Nanobody mutations against a HicB-like antitoxin

The target was the HicB-like antitoxin of toxin-antitoxin system domain-containing protein from Lactobacillales.

Target sequence: MVIYYAVFNFAEDGINVVFPDLDNAATFGENMHEALYMAKDLLAGWLINAEDEKEAFPVPSDHLSIPVAPEDLLIPIEIDLAFYRKKFNSKPIKKTLTIPSYLNDLGNEAKINFSATLTEALKEKLEV

Starting nanobody, numbered sequentially along the chain: EVQLVESGGGLVQAGGSLRLSCVASGIILDNYYNAWYRQPPGNERDWVATIYDDRAGYADSVKGRFTVSRDNAKNTLYLQMNSLEPEDTATYYCWDFSNRIWGQGTLVTVSS

Backbone model:
């Protein structure tokens, strides 16, 4: 388990997330639930990449050393790196499904990526 | 060689527009994180915009004026900058999360 602080900046239509200790790497979400999910994903990706490149992890700043605007929140982001390493290493598999023909036709016309759409929906439903 | 090369910077009057390009070579831009950062003269590098899949997020200072996009067929990341202000003067860098590489930067100067 590792913890890094992120600055959550609240905009009118979403939340921006910045990690000062990760060279100001940033992500975003439409609401707090998504912002927290994306923050964990970014942190995990950064640390896994650093580990794979045999680089030292950035030293986490404590909450007193990070400047925060009055309207922003400083939020500790904790991740299980072993879990995220398994998640990132998952191979895609083929799954044969049936969907209503009108959705297939509309999806093709809109150039929807069906696999990406299904994956996103499953992640949301499973909260992963 | 693996690199990101930004272009499209220059001198522009306040209220003007510029389109920055970032062409990747030696790697393929995927649907994961790509971003634009900027470094104003004498200051730290600040986040500007991030694209992830087909979604984008922006720093408050540029929201509504800047648009990030990615063309995977051209292996290129773009930043459309409208309604430019003198405070937008900076060296702009593109960034690829998957390979953790930065471009060399392109200078944007906005005159009043």
């Amino acid at each position: 388990m590792v913890i890094y602080y992120a600055v959550f900046n609240f905009a009118e239509d979403g939340i921006n997330v910045v990690f000062p200790d990760l060279d100001n790497a940033a992500t975003f979400g439409e609401n707090m639930h998504e912002a927290l999910y994306m923050a964990k994903d970014l942190l995990a990706g950064w640390l896994i990449n650093a580990e794979d490149e045999k680089e030292a992890f950035p030293v986490p700043s404590d909450h007193l050393s990070i400047p925060v605007a009055p309207e922003d929140l400083l939020i500790p982001i904790e991740i299980d790196l072993a879990f995220y390493r398994k998640k990132f290493n998952s191979k895609p598999i083929k799954k044969t499904l049936t969907i209503p023909s009108y959705l297939n036709d509309l999806g093709n016309e809109a150039k929807i990526n069906f696999s990406a759409t299904l994956t996103e929906a499953l992640k949301e439903k499973l909260e992963v | 060689e693996v690199q990101l090369v930004e272009s499209g910077g220059g001198l522009v009057q306040a209220g003007g527009s510029l389109r920055l390009s970032c062409v990747a070579s030696g790697i393929i831009l995927d649907n994961y994180y790509n971003a634009w950062y900027r470094q104003p003269p004498g200051n730290e590098r600040d986040w500007v915009a991030t694209i992830y899949d087909d979604r984008a997020g922006y720093a408050d200072s540029v929201k509504g004026r800047f648009t990030v996009s990615r063309d995977n067929a051209k292996n290129t990341l773009y930043l459309q900058m409208n309604s430019l202000e003198p405070e937008d003067t900076a060296t702009y860098y593109c960034w690829d999360f998957s390979n953790r590489i930065w471009g060399q930067g392109t200078l944007v100067t906005v005159s009043s």

All structures and binding effects described here were computed, and would need to be confirmed by experiment.

The first mutant, T50→I + R100→V, was predicted to bind far more weakly than the starting nanobody. In CDR2, T50 had hydrogen-bonded to the backbone of target A26 and rested against F28. In CDR3, R100 had lain along target W46, N49 and A50 and formed a salt bridge with E55. Neither replacement could supply those polar interactions, and no reliable complex emerged.

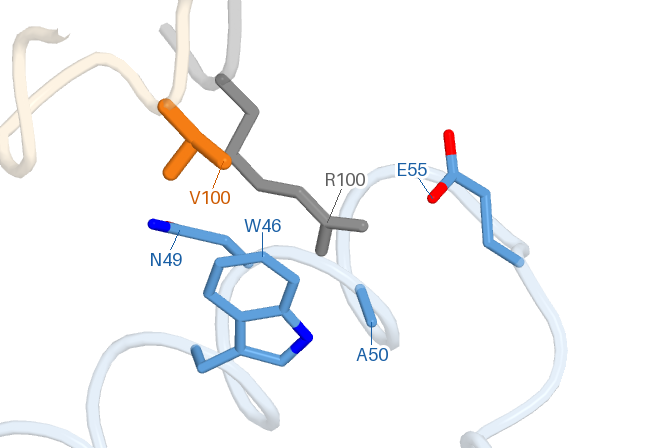
R100→V beside target W46, N49, A50 and E55, with the old side chain gray, the new one orange and target residues blue. The close-ups each come from a single predicted structure, whose polar contacts are dashed; a bond that most other predictions lack is treated as absent in the text.

Y33→R + R55→I + F97→L also underperformed badly in silico, with no dependable placement on the target. CDR1 residue Y33 had contacted target T27 and L42, CDR2 residue R55 had paired with target E34, and F97 in CDR3 had covered target L42, G45 and W46. Burying a charge, losing a salt bridge or shrinking a hydrophobic contact could each have contributed.

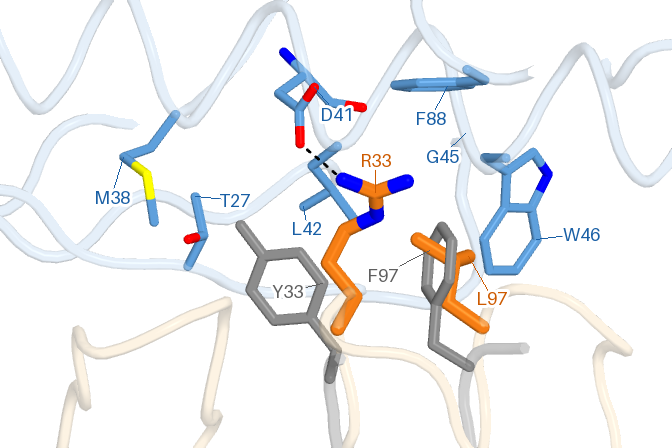
Y33→R and F97→L with target T27, L42, G45 and W46.

N99→R was predicted to be neutral. Neither side chain at this CDR3 position made lasting contact with the target, so the added charge presumably had little to act on. The parent sequence was retained.

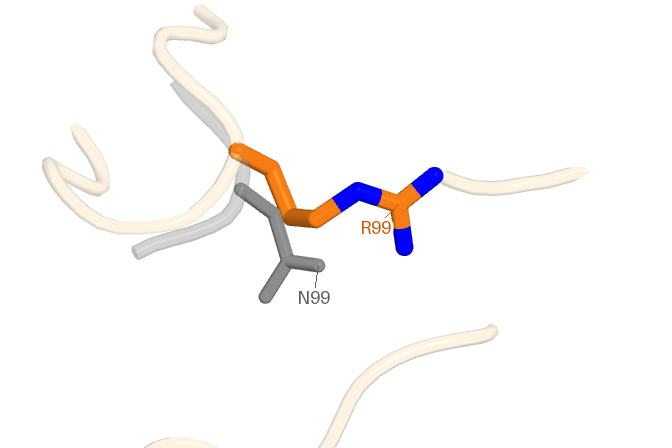
N99→R, with no target residue near enough to be drawn.

T50→N + F97→V came out far behind in the prediction and could not be positioned reliably. Asparagine remained polar but may not have reproduced threonine's fit against target A26 and F28, while valine offered much less surface to target L42 and W46. The two effects could not be separated.

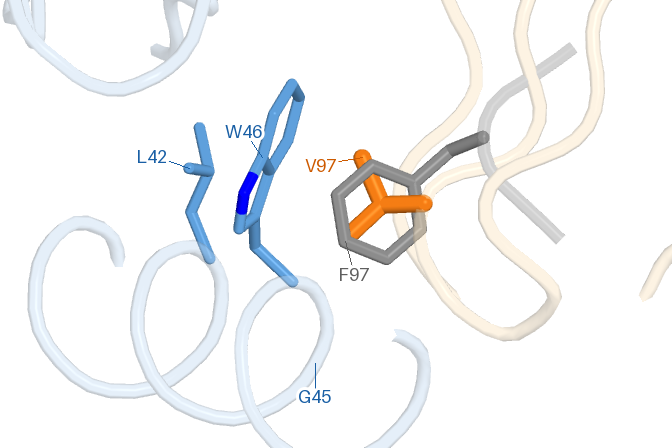
F97→V with target L42, G45 and W46.

F97→M outperformed the parent sequence in silico and was carried forward. Methionine kept the contacts with target L42, G45 and W46, and its backbone gained a hydrogen bond to target N49, although nanobody Y32 lost its bond to target D41. A long, flexible hydrophobic side chain may have let CDR3 settle against this helix more easily than a rigid ring did.

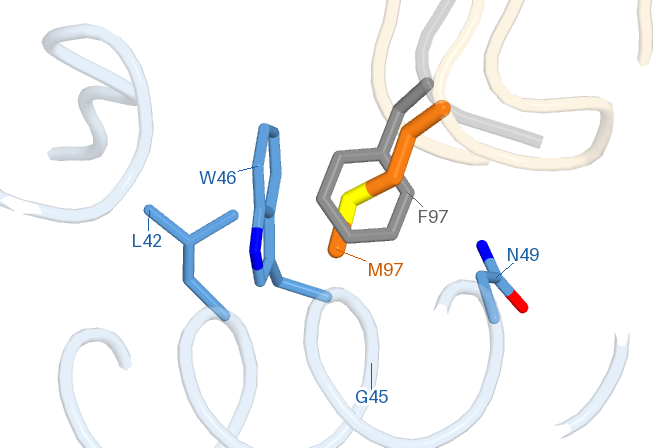
F97→M with target L42, G45, W46 and N49.

With Y32→M + R55→H, the nanobody became a much poorer predicted binder, and its pose was uncertain. In the parent sequence, Y32 of CDR1 only grazed the target, whereas R55 lay against target F28 and paired with E34. Histidine, shorter and mostly uncharged, would struggle to maintain that salt bridge, though the mutation at 32 may also have mattered.

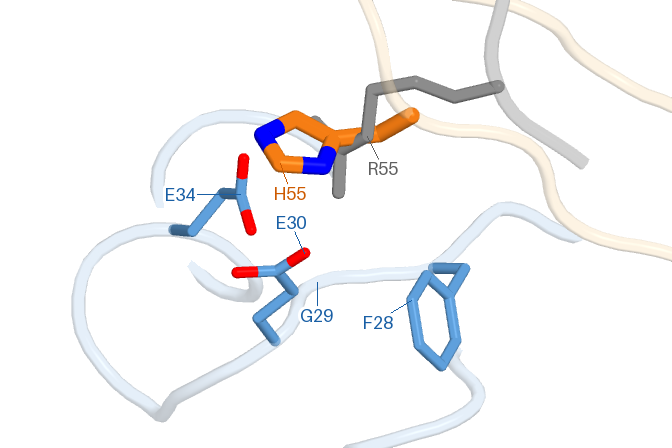
R55→H with target F28, E30 and E34.

Y33→W + M97→F was predicted to be strongly deleterious and yielded no convincing complex. It put a larger ring where Y33 had hydrogen-bonded to target T27 and contacted L42, and it undid the favorable methionine, which also touched L42. Two bulky rings may have crowded this patch, so the result did not rule out tryptophan alone.

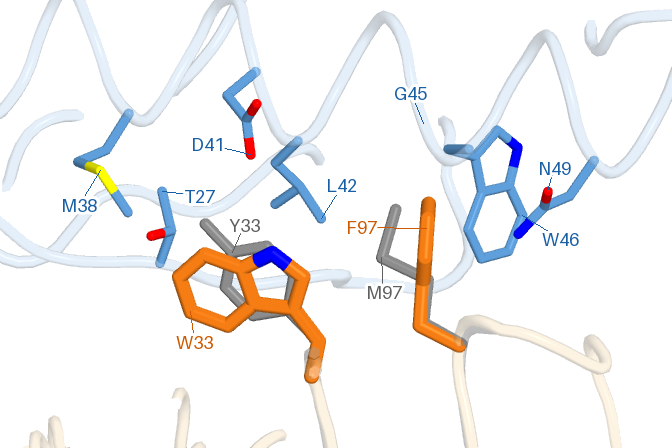
Y33→W and M97→F, overlaid on the parent pose, with target T27, L42, W46 and N49.

Y33→L + A56→T + R100→N was predicted to bind much more weakly, again without a trustworthy pose. Leucine lacked the tyrosine's ring and its hydrogen bond to target T27, and asparagine lacked the charge and reach to pair with target E55. A56 in CDR2 had only brushed target F28, and the effect of enlarging it remained unknown.

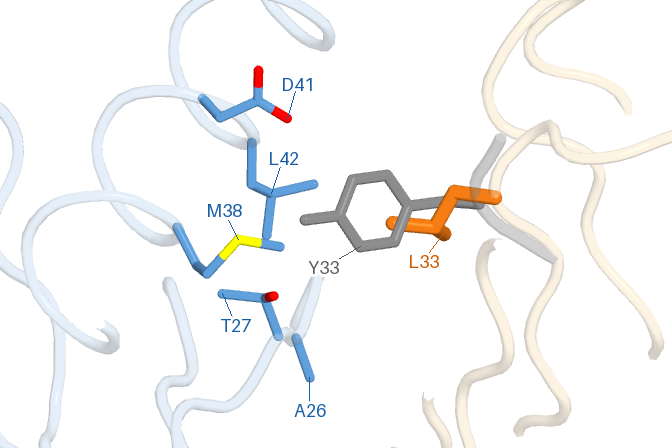
Y33→L, overlaid on the parent pose, with target T27, M38 and L42.

Y58→Q + S98→K came out level with the parent sequence in the prediction and was not kept. Position 58 in CDR2 hydrogen-bonded to target N16 through its backbone, which glutamine did equally well. In CDR3, lysine at 98 was as marginal to target N49 as serine had been.

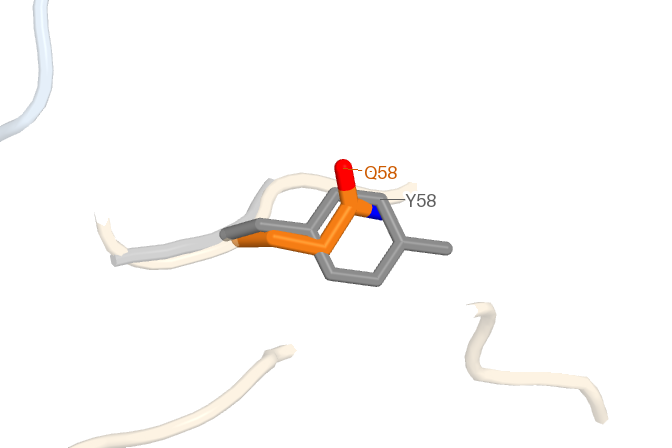
Y58→Q, with no target residue within drawing range.

Y52→V + Y58→Q was a better predicted binder and became the parent sequence. In CDR2, Y52 had leaned on target M38, while the compact valine met F28 instead. Q58 preserved the backbone bond to target N16. Elsewhere, nanobody Y32 gained a hydrogen bond to the backbone of target D41 and contact with G45, and nanobody R100 reached target E53, while nanobody D60 lost a bond to target N9. Since Y58→Q had appeared in a neutral mutant, valine was the likelier source of the gain, though it was not tested alone.

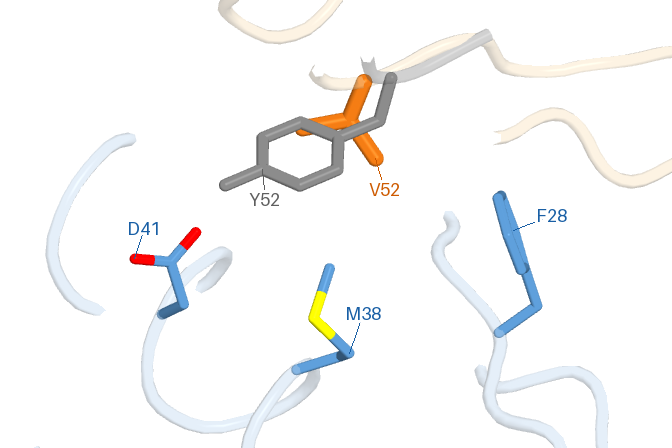
Y52→V with target F28, M38 and D41.

R55→F + Q58→Y + S98→V fell far behind in the prediction, with no reliable binding arrangement. Tyrosine at 58 had already been accommodated, and S98 had scarcely reached target N49. Suspicion therefore fell on phenylalanine at 55, which might have stacked on target F28 but could not form the salt bridge with E34.

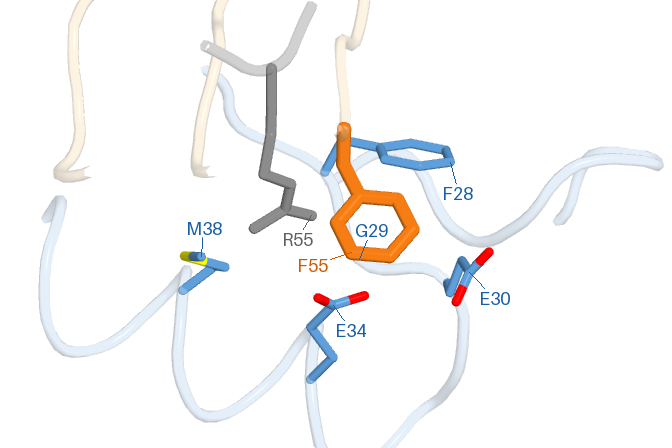
R55→F with target F28, E34 and M38.

Y32→F proved strongly deleterious in the prediction. The ring stayed against target G45, but without the hydroxyl the hydrogen bond to the D41 backbone disappeared. Nanobody Y33 switched its bond from target T27 to D41, nanobody S98 and R100 gained bonds to target N49, and R100 left target E53. The missing hydroxyl evidently mattered, but the D41 bond was an incomplete explanation, because F97→M had improved the prediction while losing a bond between the same residues.

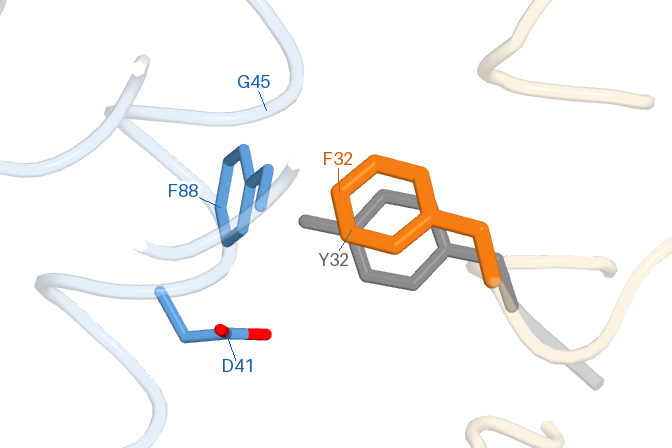
Y32→F with target D41, G45 and F88.

Q58→Y + S98→V + N99→R was predicted to bind more tightly and was adopted as the parent sequence. V98 rested against target G45 and N49, where serine had made little contact, while R99 only skimmed N49 and Y58 gave up the backbone bond to target N16. Nanobody Y33 moved its hydrogen bond from target T27 to D41 and met M38, framework Y37 gained a bond to the target A26 backbone, and nanobody Y32 lost its hold on target D41 and G45. Valine's added hydrophobic surface was a plausible but unisolated cause. The success of this set also pointed more firmly to R55→F as the liability in the earlier triple mutant.

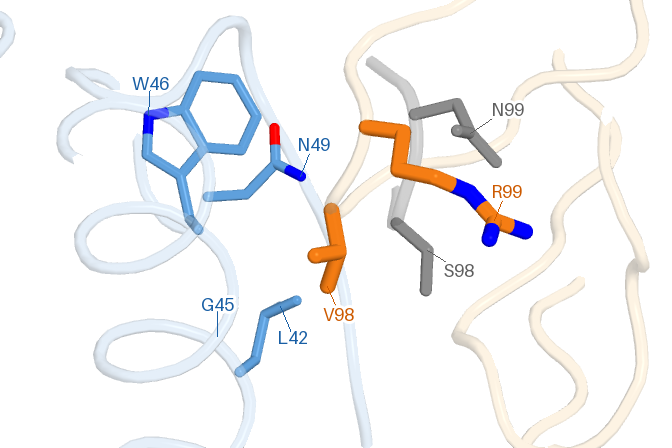
S98→V and N99→R, with the old binder overlaid on the new pose, near target G45, W46 and N49.

G57→S underperformed the parent sequence by a wide margin in silico. The CDR2 glycine had hardly met target F28, whereas serine contacted it and hydrogen-bonded to target N16. Nanobody Y32 and Y33 also gained contacts with target D41 and T27, respectively. However, framework Y37 lost its bond to the target A26 backbone, and framework K63 no longer lay against target D13. The contacts did not readily explain so large a drop; perhaps glycine allowed a backbone shape or close approach that serine could not.

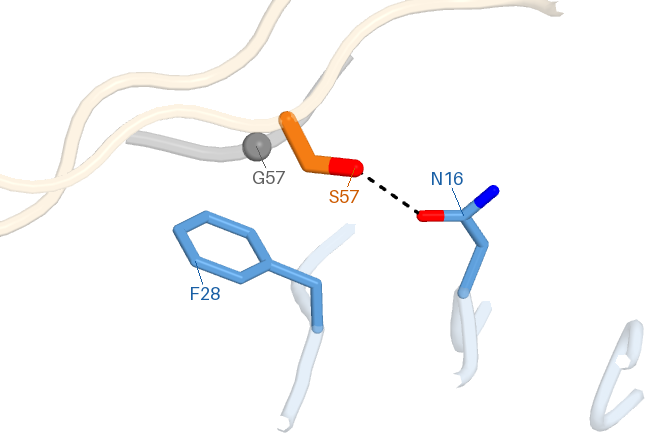
G57→S with target N16 and F28.

T50→E + R100→W was a far poorer predicted binder and found no credible pose. Glutamate introduced a longer, charged side chain where threonine had fitted against target A26 and F28. Tryptophan gave up arginine's salt bridge with target E55 and may have disturbed the hydrogen bond to N49.

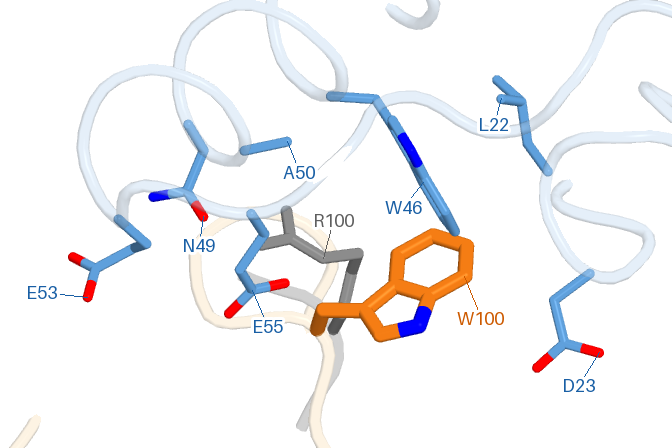
R100→W, overlaid on the parent pose, with target W46, N49, A50 and E55.

T50→Q + R55→K was predicted to bind far more weakly, despite its conservative chemistry. Q50 kept the hydrogen bond to the target A26 backbone but lost contact with F28. K55 still lay against target F28, but formed its salt bridge with E30 instead of E34. Polarity and charge alone apparently did not suffice, although either mutation could have been responsible.

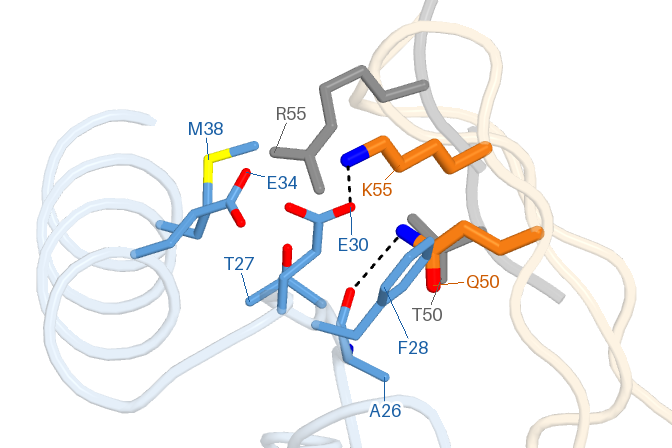
T50→Q and R55→K with target A26, F28, E30 and E34.

Y33→W + Y58→T + R100→K performed about as well as the parent sequence in silico and was not carried forward. W33 lost the hydrogen bond to target D41 but lay across T27, M38, D41 and L42, showing that tryptophan could fit in this background. K100 kept the salt bridge with target E55 and the bond to N49, and exchanged contact with A50 for a bond to the W46 backbone. T58 remained peripheral to target N16, and nanobody V52 lost contact with target F28.

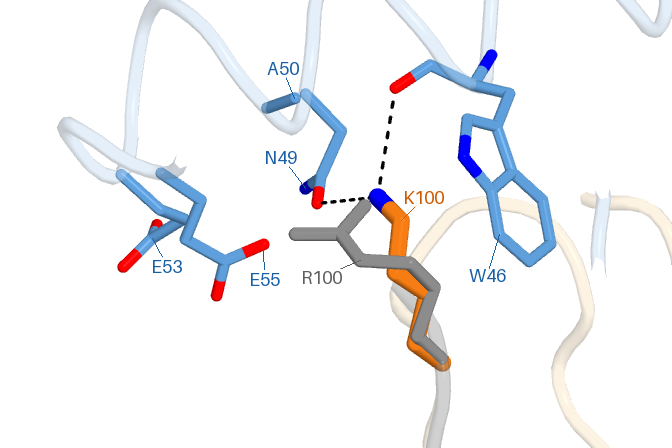
R100→K with target W46, N49, A50 and E55.

The best design overall carried Y52→V + F97→M + S98→V + N99→R, with position 58 back to tyrosine. It came out far ahead of the starting nanobody in the prediction, with a confidently modelled interface.

Final sequence: EVQLVESGGGLVQAGGSLRLSCVASGIILDNYYNAWYRQPPGNERDWVATIVDDRAGYADSVKGRFTVSRDNAKNTLYLQMNSLEPEDTATYYCWDMVRRIWGQGTLVTVSS

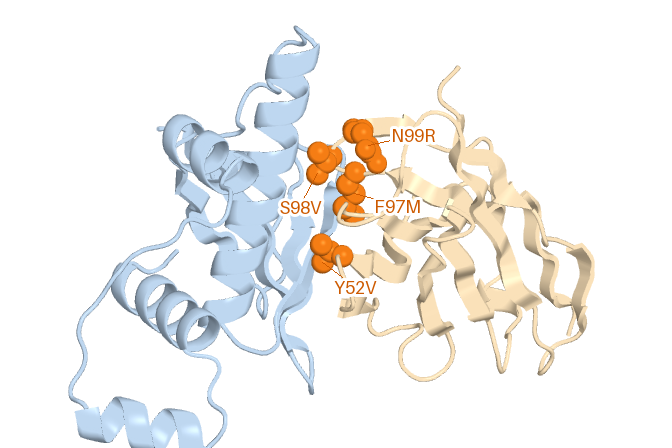
The final complex, with the target pale blue, the nanobody pale orange and the side chains that differ from the start as orange spheres.

For this target, the predictions favored a hydrophobic CDR3 bordered by positive charge. Nanobody W95 covered target D23, A25 and W46, a flexible M97 ended up against target A25, A26 and L42, and V98 met target G45 and N49. Nanobody position 100 appeared to need a long basic side chain, arginine or lysine, to reach target E55, and position 33 an aromatic ring against target M38, D41 and L42.

Along the target strand containing A26 and F28, the predictions favored compact T50 and V52 in the nanobody, with R55 reaching target E34. Framework Y37 and W47 supported this region and K63 paired with target D13, though none of these was varied. Nanobody positions 58 and 99 seemed tolerant. The clearest predicted liabilities were removing the hydroxyl of nanobody Y32 and replacing G57 with serine. Replacing T50 or R55, or removing the charge at 100, also consistently accompanied large predicted losses, though always alongside other mutations.